# A Two-Helix Minibinder Against a CheX-like Domain

The surface covered by the binder was largely helical, mixing methionine, leucine and isoleucine with polar and charged side chains, and it was bordered by loops. It belonged to a chemotaxis phosphatase CheX-like domain-containing protein from a Gammaproteobacteria bacterium. All structures and effects on binding described here were computed, and none was measured.

Target sequence: MSNFIIPKKLEVQQMLGMLYDGEIDVEESDVLSTDAGSKTRVAVYIDDNDQPVCACTCDFPFTAYAGGALTKIPKAGAEEAANNGDFSEMMLSNLNEVMNICSRLFMSSKTPHLRLDKTYGTPDEAPETVTGMLSGTLAKAGFQVKIDGYGSGKLSFVAT

The starting minibinder, 64 residues long: HELTPLERFFEDSFKSVGRSLEELIKEVEESGDNSRATREKHIMKLTLIINRYERYVKLEKAYL

The two are predicted to dock like this:
Amino acid sequence: MSNFIIPKKLEVQQMLGMLYDGEIDVEESDVLSTDAGSKTRVAVYIDDNDQPVCACTCDFPFTAYAGGALTKIPKAGAEEAANNGDFSEMMLSNLNEVMNICSRLFMSSKTPHLRLDKTYGTPDEAPETVTGMLSGTLAKAGFQVKIDGYGSGKLSFVAT
Amino acid sequence: HELTPLERFFEDSFKSVGRSLEELIKEVEESGDNSRATREKHIMKLTLIINRYERYVKLEKAYL
């Protein structure tokens, strides 16, 4: 039994919809792999004992489109970054903000508190404490997120 | 008087905005370059910080 909430499709859509002017369409999808060699970006959340307890993961398109749309970076630049993985500092800073806001979706008045610790560009960049958590038993949900005016990308939630 | 996990989320988020502002103030104070390009860069960073603040205000009203 997970100590944290795994959000449902509607909760993800409602939260992300508050961040952007355009419509956000969310559908259930496969959970992104965090295996070595994957191109999955990993945002790690820690508890009050500084232990990794949850993560959000996303692909190149989500990084570029969710990060780009937050400050309305031109679509063409976001598409280029989505395809090649060369994200601007602004896109990455914006993604970090999106991931901080997503931390809310793991929590209720009855869960432990958690906070965003650090985001890793790939699982290979993460320390063993993080990869150990990622390889353990987790509650998981994956989503495809369409951001109107930009494009679609994948976002997954995992919790201990 | 203890904060719930959601109240702590907002407290931490507003503190993070505050730290970003402090970092920008230090960057401005330490800058020896008063060019238009540097001024425009600093104003853009400030605008982004203000946008983050307003976003958390909006979210807090929706969820608390």

Each round altered the current lead, initially the starting design, and was judged against it.

## The second helix around target Glu97

Round 1 made the edit Arg55→Met. The binder's arginine had lain against target Leu19, Leu70 and Ile101 and formed a salt bridge with Glu97. For binding to the target, the edit was predicted to be harmful. The variant could not be placed reliably, so its contacts were unknown. Methionine suits hydrophobic neighbours but probably could not replace the charged head of arginine.

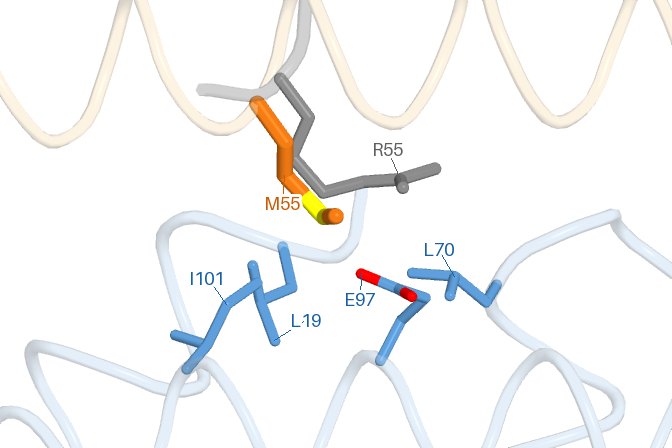
Arg55→Met beside target Leu19, Leu70, Glu97 and Ile101, with the old side chain gray, the new one orange and target residues blue. The close-ups each come from a single predicted structure, whose polar contacts are dashed; the text follows the consensus of the predictions, so the two can differ.

Round 2 replaced the same arginine with another positive residue, Arg55→Lys. This variant was modelled to bind worse, again with an uncertain placement. Charge alone seemed insufficient: arginine's longer reach and broad guanidinium group may have let it serve both the acid and the hydrophobic patch.

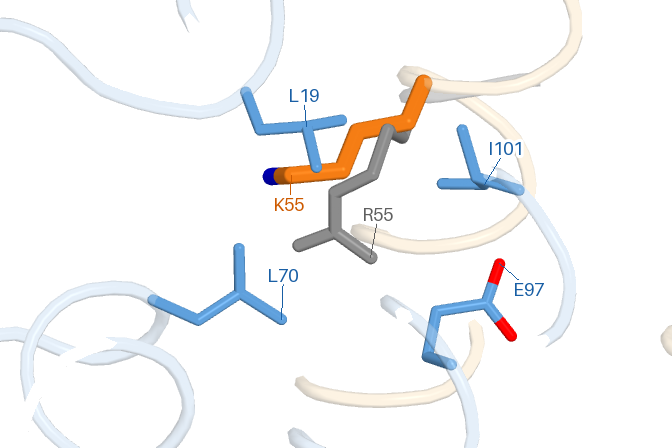
Arg55→Lys with target Leu19, Leu70, Glu97 and Ile101.

Round 3 combined Arg52→Leu/Arg55→Lys, replacing both binder arginines that paired with target Glu97. The result was a weaker predicted binder than the current lead, with no dependable bound structure. Since Lys55 had already been unfavourable alone, no blame could be assigned to Leu52.

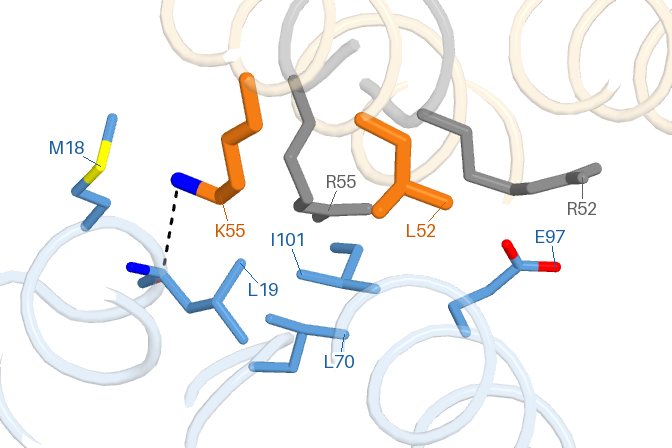
Arg52→Leu/Arg55→Lys with target Met18, Leu19, Leu70, Glu97 and Ile101.

Round 4 introduced Leu48→Tyr, where the binder's leucine had only grazed target Thr71 and Met90. With tyrosine in place, predicted binding was stronger, and the variant became the current lead. Tyr48 rested against target Thr71 and hydrogen-bonded to Asn94. A longer side chain with a polar tip plausibly suited this partly polar edge in this design.

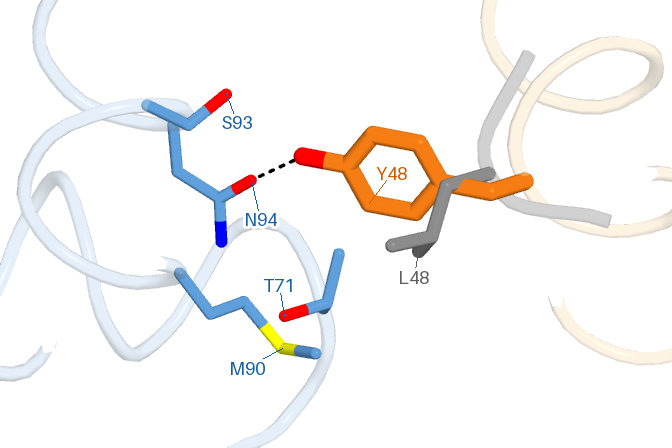
Leu48→Tyr with target Thr71, Met90, Ser93 and Asn94.

## The polar side of the first helix

Round 5 tested Ser13→Asn at a binder position already hydrogen-bonded to target Asn100. Predicted affinity improved over the current lead, and the edit was carried forward. Asn13 kept the bond, while the binder's Phe9 gained contact with target Met107 and lost it with Asn100. A small adjustment of the helix may have helped, although the contacts did not clearly explain the gain.

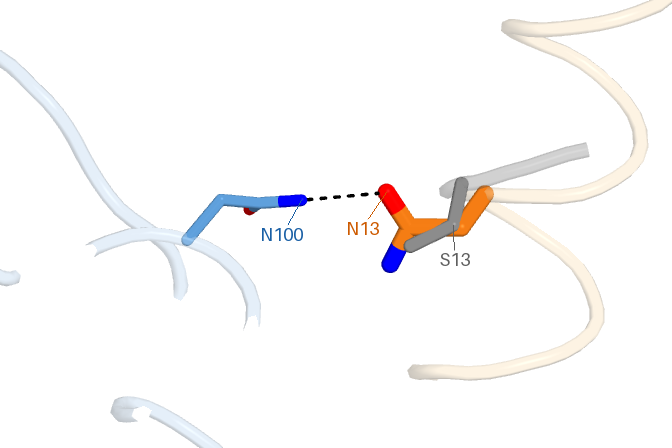
Ser13→Asn beside target Asn100.

Round 6 made Asp12→His, replacing a binder residue that just brushed target His113. The edit was predicted to be inconsequential for binding and was not retained. His12 found no lasting partner on the target, consistent with a peripheral position.

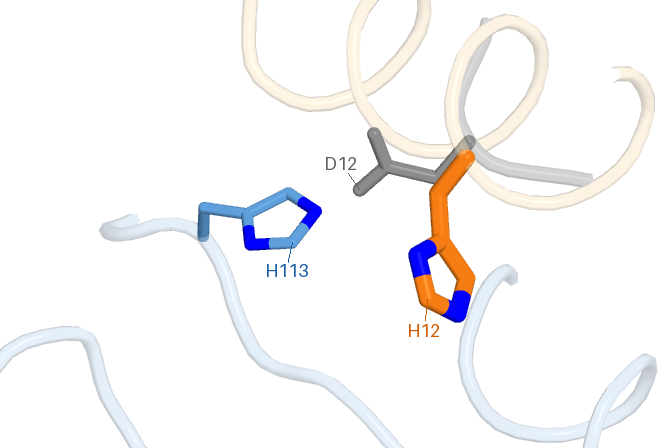
Asp12→His beside target His113.

## The target loop and the helical face

Round 7 paired Pro5→Met/Tyr56→His. The binder's proline had nestled against target Met107, Ser109, Pro112 and His113, while its tyrosine hydrogen-bonded to Glu97 and Asn100 and lay against Glu97 and Ile101. This variant was predicted to bind far worse, and no trustworthy complex emerged. Either edit could have been responsible, since each disturbed a well-connected position.

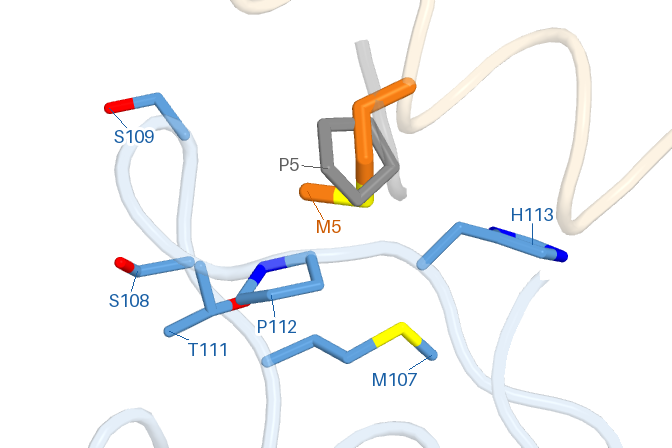
Pro5→Met, one of the paired edits, with target Met107, Ser109, Pro112 and His113.

Round 8 introduced Leu59→Tyr, where the binder's leucine touched target Met18 and Ile101. The variant was a far weaker predicted binder than the current lead. Tyr59 kept those contacts, reached target Met15 and Leu19, and hydrogen-bonded to the Met15 backbone. However, binder Arg52 and Tyr56 lost their packing against target Glu97, and Arg55 lost target Leu70. The larger ring probably displaced its own helix, so that local gains cost contacts elsewhere.

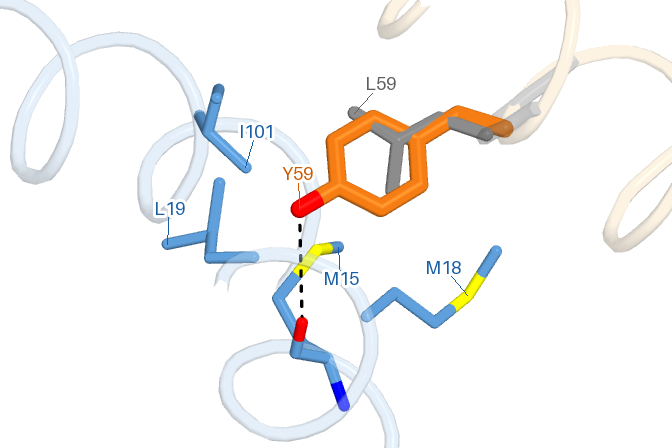
Leu59→Tyr with target Met15, Met18, Leu19 and Ile101.

Round 9 made Tyr56→Thr, replacing the binder residue that spanned target Glu97, Asn100 and Ile101. With threonine in place, binding was computed to be far weaker. Thr56 made no persistent contact, and binder Arg55 lost both its salt bridge to target Glu97 and its contact with Ile101. Threonine has a hydroxyl but apparently lacked the reach and ring surface needed to engage the target and support its neighbour.

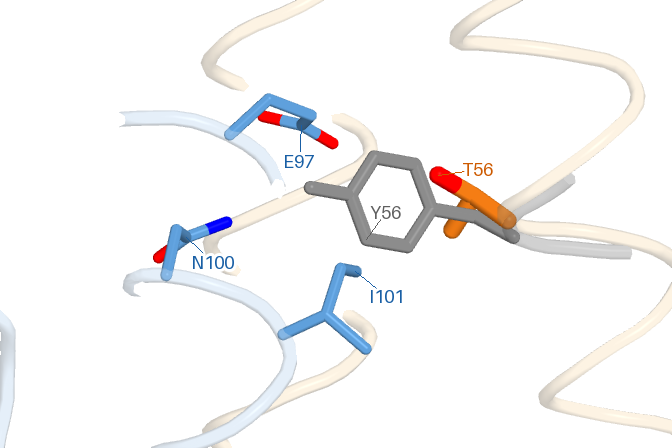
Tyr56→Thr with target Glu97, Asn100 and Ile101.

Round 10 tested Pro5→Phe at the binder proline held by the target loop from Met107 to His113. Predicted affinity declined sharply. Phe5 touched target Arg104, Met107, Ser108 and Ser109 but no longer Pro112 or His113, and binder Phe9 lost target Ile101 and Met107. The loop seemed to fit a compact residue, with a larger one unseating the helix.

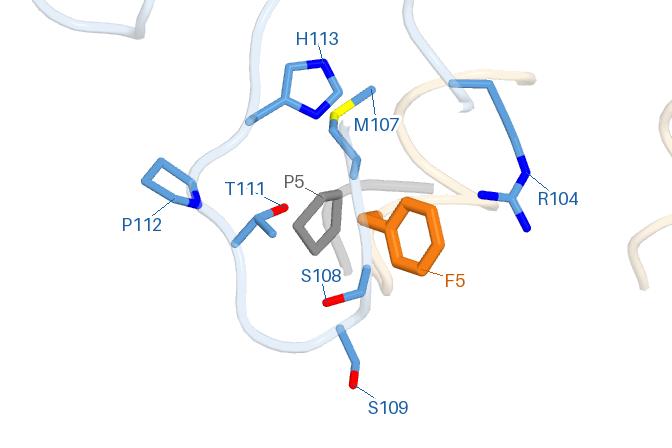
Pro5→Phe with target Arg104, Met107, Ser108, Ser109, Pro112 and His113.

Round 11 combined Arg8→Met/Arg55→Lys. Binder Arg8 had formed a salt bridge with target Asp48 and touched His113, while Arg55 linked target Glu97 to the hydrophobic patch. For binding, the pair was predicted to be very harmful. Met8 kept only target His113, and Lys55 only Leu19 and Leu70. A new hydrogen bond from binder Asp12 to target His113 apparently could not offset the lost salt bridges, although the share due to Met8 was not isolated.

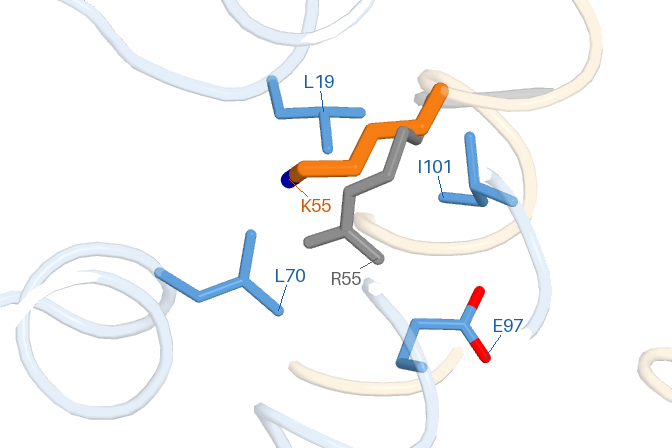
Arg55→Lys, one of the paired edits, with target Leu19, Leu70, Glu97 and Ile101.

## The rim near target Arg104 and Met90

Round 12 made Leu6→Tyr, where the binder's leucine leaned on target Arg104. The modelled interface bound worse. Tyr6 retained that contact and added target Ser108, but binder Tyr63 lost its hold on target Met18 and Arg104. Binder positions 6 and 63 shared this arginine, so the added bulk may have crowded the end of the second helix.

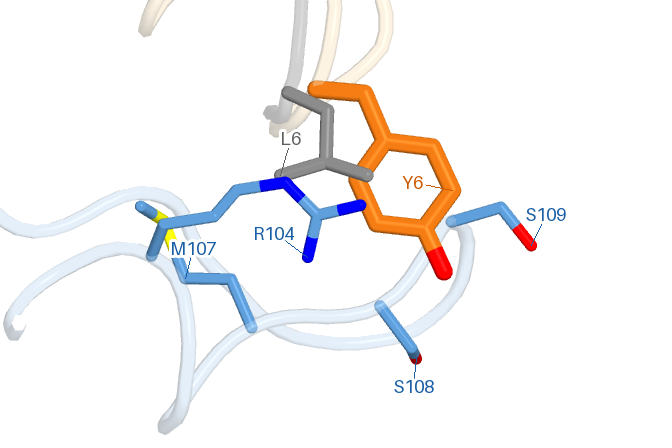
Leu6→Tyr with target Arg104, Met107, Ser108 and Ser109.

Round 13 paired Leu6→Pro/Met44→Phe. Binder Leu6 had touched target Arg104, whereas Met44 had no consistent partner. The variant was a far stronger predicted binder and became the current lead. Pro6 contacted target Arg104 and Ser108, and Phe44 met target Met90. Binder Thr4 gained target Ser109, while binder Tyr63 hydrogen-bonded to the target's Met15 backbone and, through its own backbone, to Arg104. Proline is well tolerated at the start of a helix and may have steadied it while leaving room for Tyr63, but this round could not separate the edits.

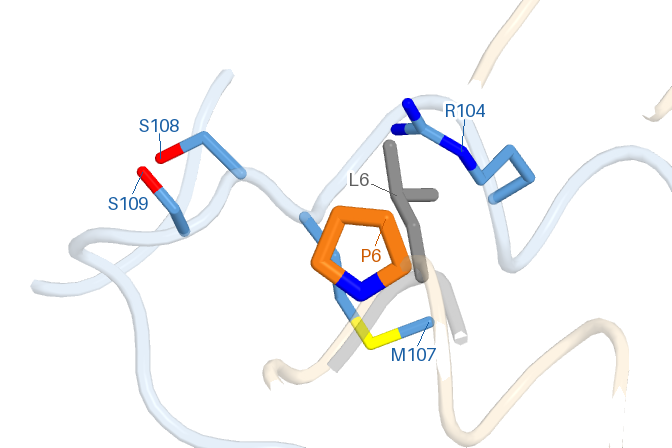
Leu6→Pro, one of the paired edits, with target Arg104, Met107, Ser108 and Ser109.

Round 14 introduced Asn13→Leu, replacing the binder side chain hydrogen-bonded to target Asn100. With leucine in place, predicted binding was about the same, and the lead was unchanged. Leu13 only skimmed target Asn100. Binder Tyr56 lost its bond to that residue and Arg52 its salt bridge to target Glu97, while binder Asp12 gained a hydrogen bond to target His113. The lost interactions appeared dispensable in this background.

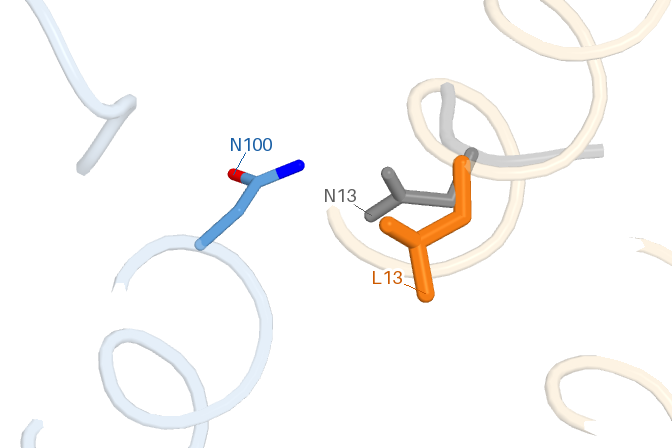
Asn13→Leu beside target Asn100.

Round 15 applied Tyr48→Leu, restoring the binder's original residue where tyrosine had engaged target Thr71 and Asn94. Predicted affinity showed no real departure from the current lead, which kept its tyrosine. Leu48 again made only glancing contact with target Thr71 and Met90. The benefit seen in round 4 may have become redundant once the interface was better secured elsewhere.

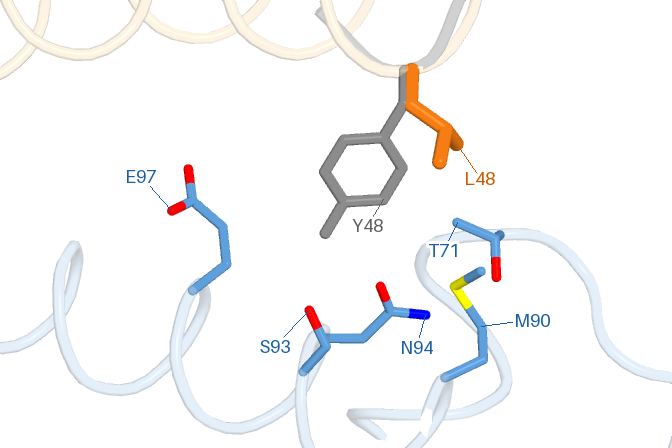
Tyr48→Leu with target Thr71, Met90, Ser93, Asn94 and Glu97.

Round 16 made Phe44→Leu, removing the binder ring that rested on target Met90. The edit was predicted to matter little for binding and was not adopted. Leu44 had no stable target contact. The Met90 contact thus looked optional, pointing to Pro6 as the likelier source of the gain in round 13, although proline was never introduced alone.

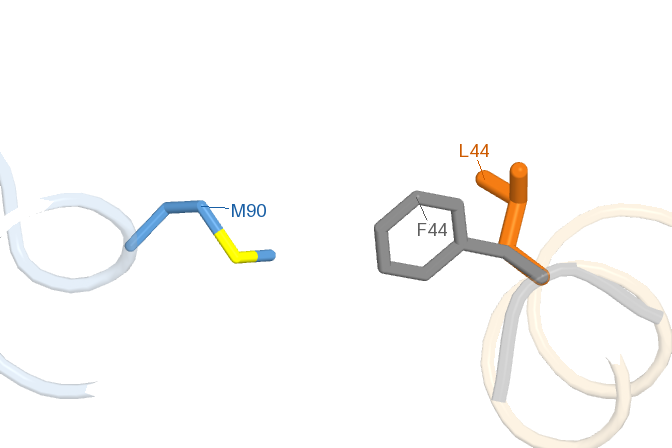
Phe44→Leu beside target Met90.

## Side chains facing the target's Glu97–His113 stretch

Round 17 tested Arg52→Ser, where the binder's arginine lay against target Glu97 and formed a salt bridge with it. The variant was modelled to bind no differently, and the lead kept Arg52. Ser52 scarcely reached the glutamate. Binder Arg55 and Tyr56 probably satisfied that acid well enough without help.

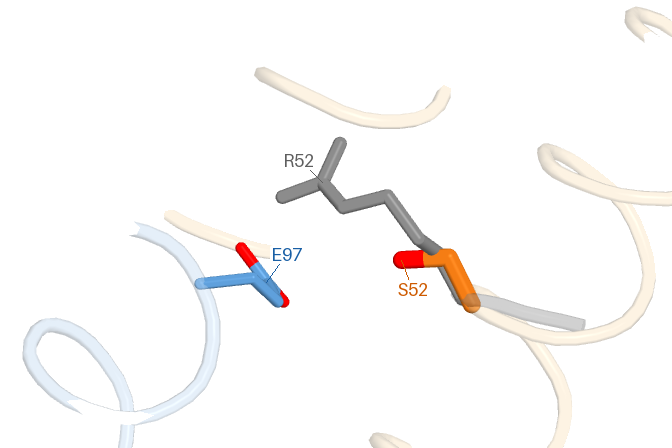
Arg52→Ser beside target Glu97.

Round 18 combined Pro5→Trp/Tyr48→Val. Binder Pro5 had sat against target Met107, Ser109, Pro112 and His113, and Tyr48 against target Thr71 and Asn94. The result was a far weaker predicted binder. Trp5 touched only target Arg104, and Val48 just grazed Met90. Binder Thr4, Pro6 and Phe9 lost target Ser109, Ser108 and Met107, respectively. Given rounds 10 and 15, tryptophan's bulk was the likelier cause, though neither edit was tested separately.

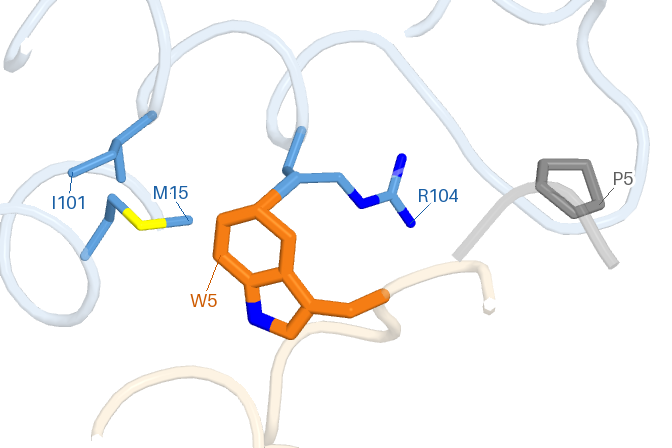
Pro5→Trp, one of the paired edits, with target Met15, Ile101 and Arg104, and the old binder superimposed on the new pose.

Round 19 made Phe9→Pro, where the binder's ring lay among target Ile101, Arg104 and Met107. With proline in place, predicted binding was far weaker, and the binder's position could not be established. The edit removed a large hydrophobic surface and, further into the helix than position 6, probably disrupted backbone hydrogen bonding too.

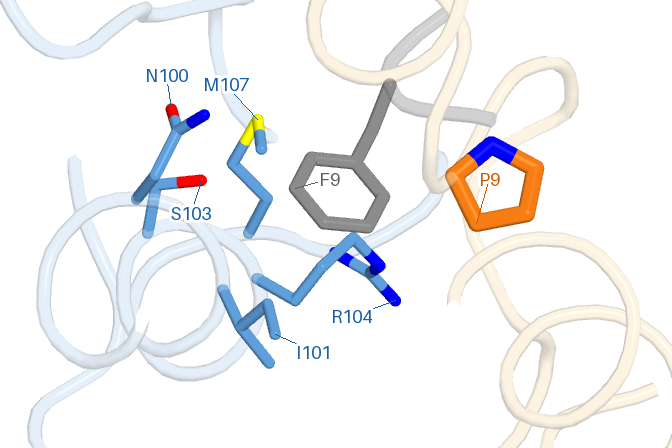
Phe9→Pro with target Asn100, Ile101, Ser103, Arg104 and Met107.

## What the target wanted from a binder

The best design was the lead from round 13, carrying Leu6→Pro/Ser13→Asn/Met44→Phe/Leu48→Tyr. It was predicted to bind far better than the starting design, with a confidently modelled interface.

Its sequence: HELTPPERFFEDNFKSVGRSLEELIKEVEESGDNSRATREKHIFKLTYIINRYERYVKLEKAYL

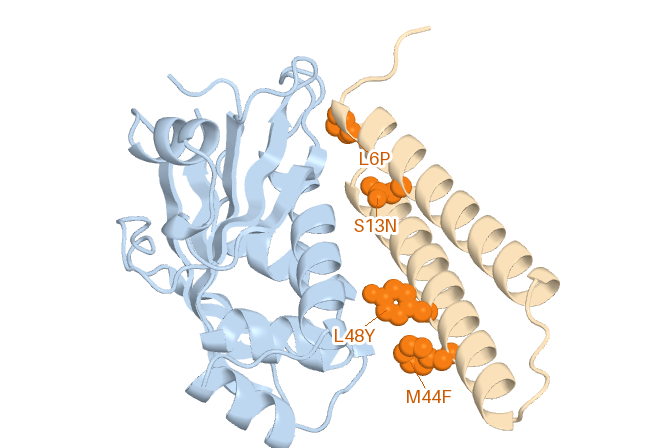
The final complex, with the target pale blue, the binder pale orange and side chains that differ from the start shown as orange spheres.

On the binder's first helix, the predictions favoured compact Pro5 against the target's Met107–His113 loop, Pro6 beside target Arg104 and Ser108, and the hydrophobic ring of Phe9 over target Ile101 and Met107. Binder Arg8 supplied a salt bridge to target Asp48, though its own value remained unresolved.

On the second helix, they favoured side chains combining nonpolar surface with a polar tip: Arg55 between target Glu97 and the Leu19, Leu70 and Ile101 patch, and Tyr56 across target Glu97, Asn100 and Ile101. Binder position 59 suited a moderately sized leucine against target Met18 and Ile101. Binder Lys58, Ala62 and Tyr63 also covered target Met18 but were never varied.

Binder positions 12, 13, 44, 48 and 52 tolerated individual changes, even though Asn13 and Tyr48 had helped in earlier designs. The predictions argued against aromatic bulk at binder positions 5, 6 and 59, methionine or lysine at 55, a short side chain at 56 and proline at 9. Added contacts tended to be favourable only when the rest of the interface stayed in place.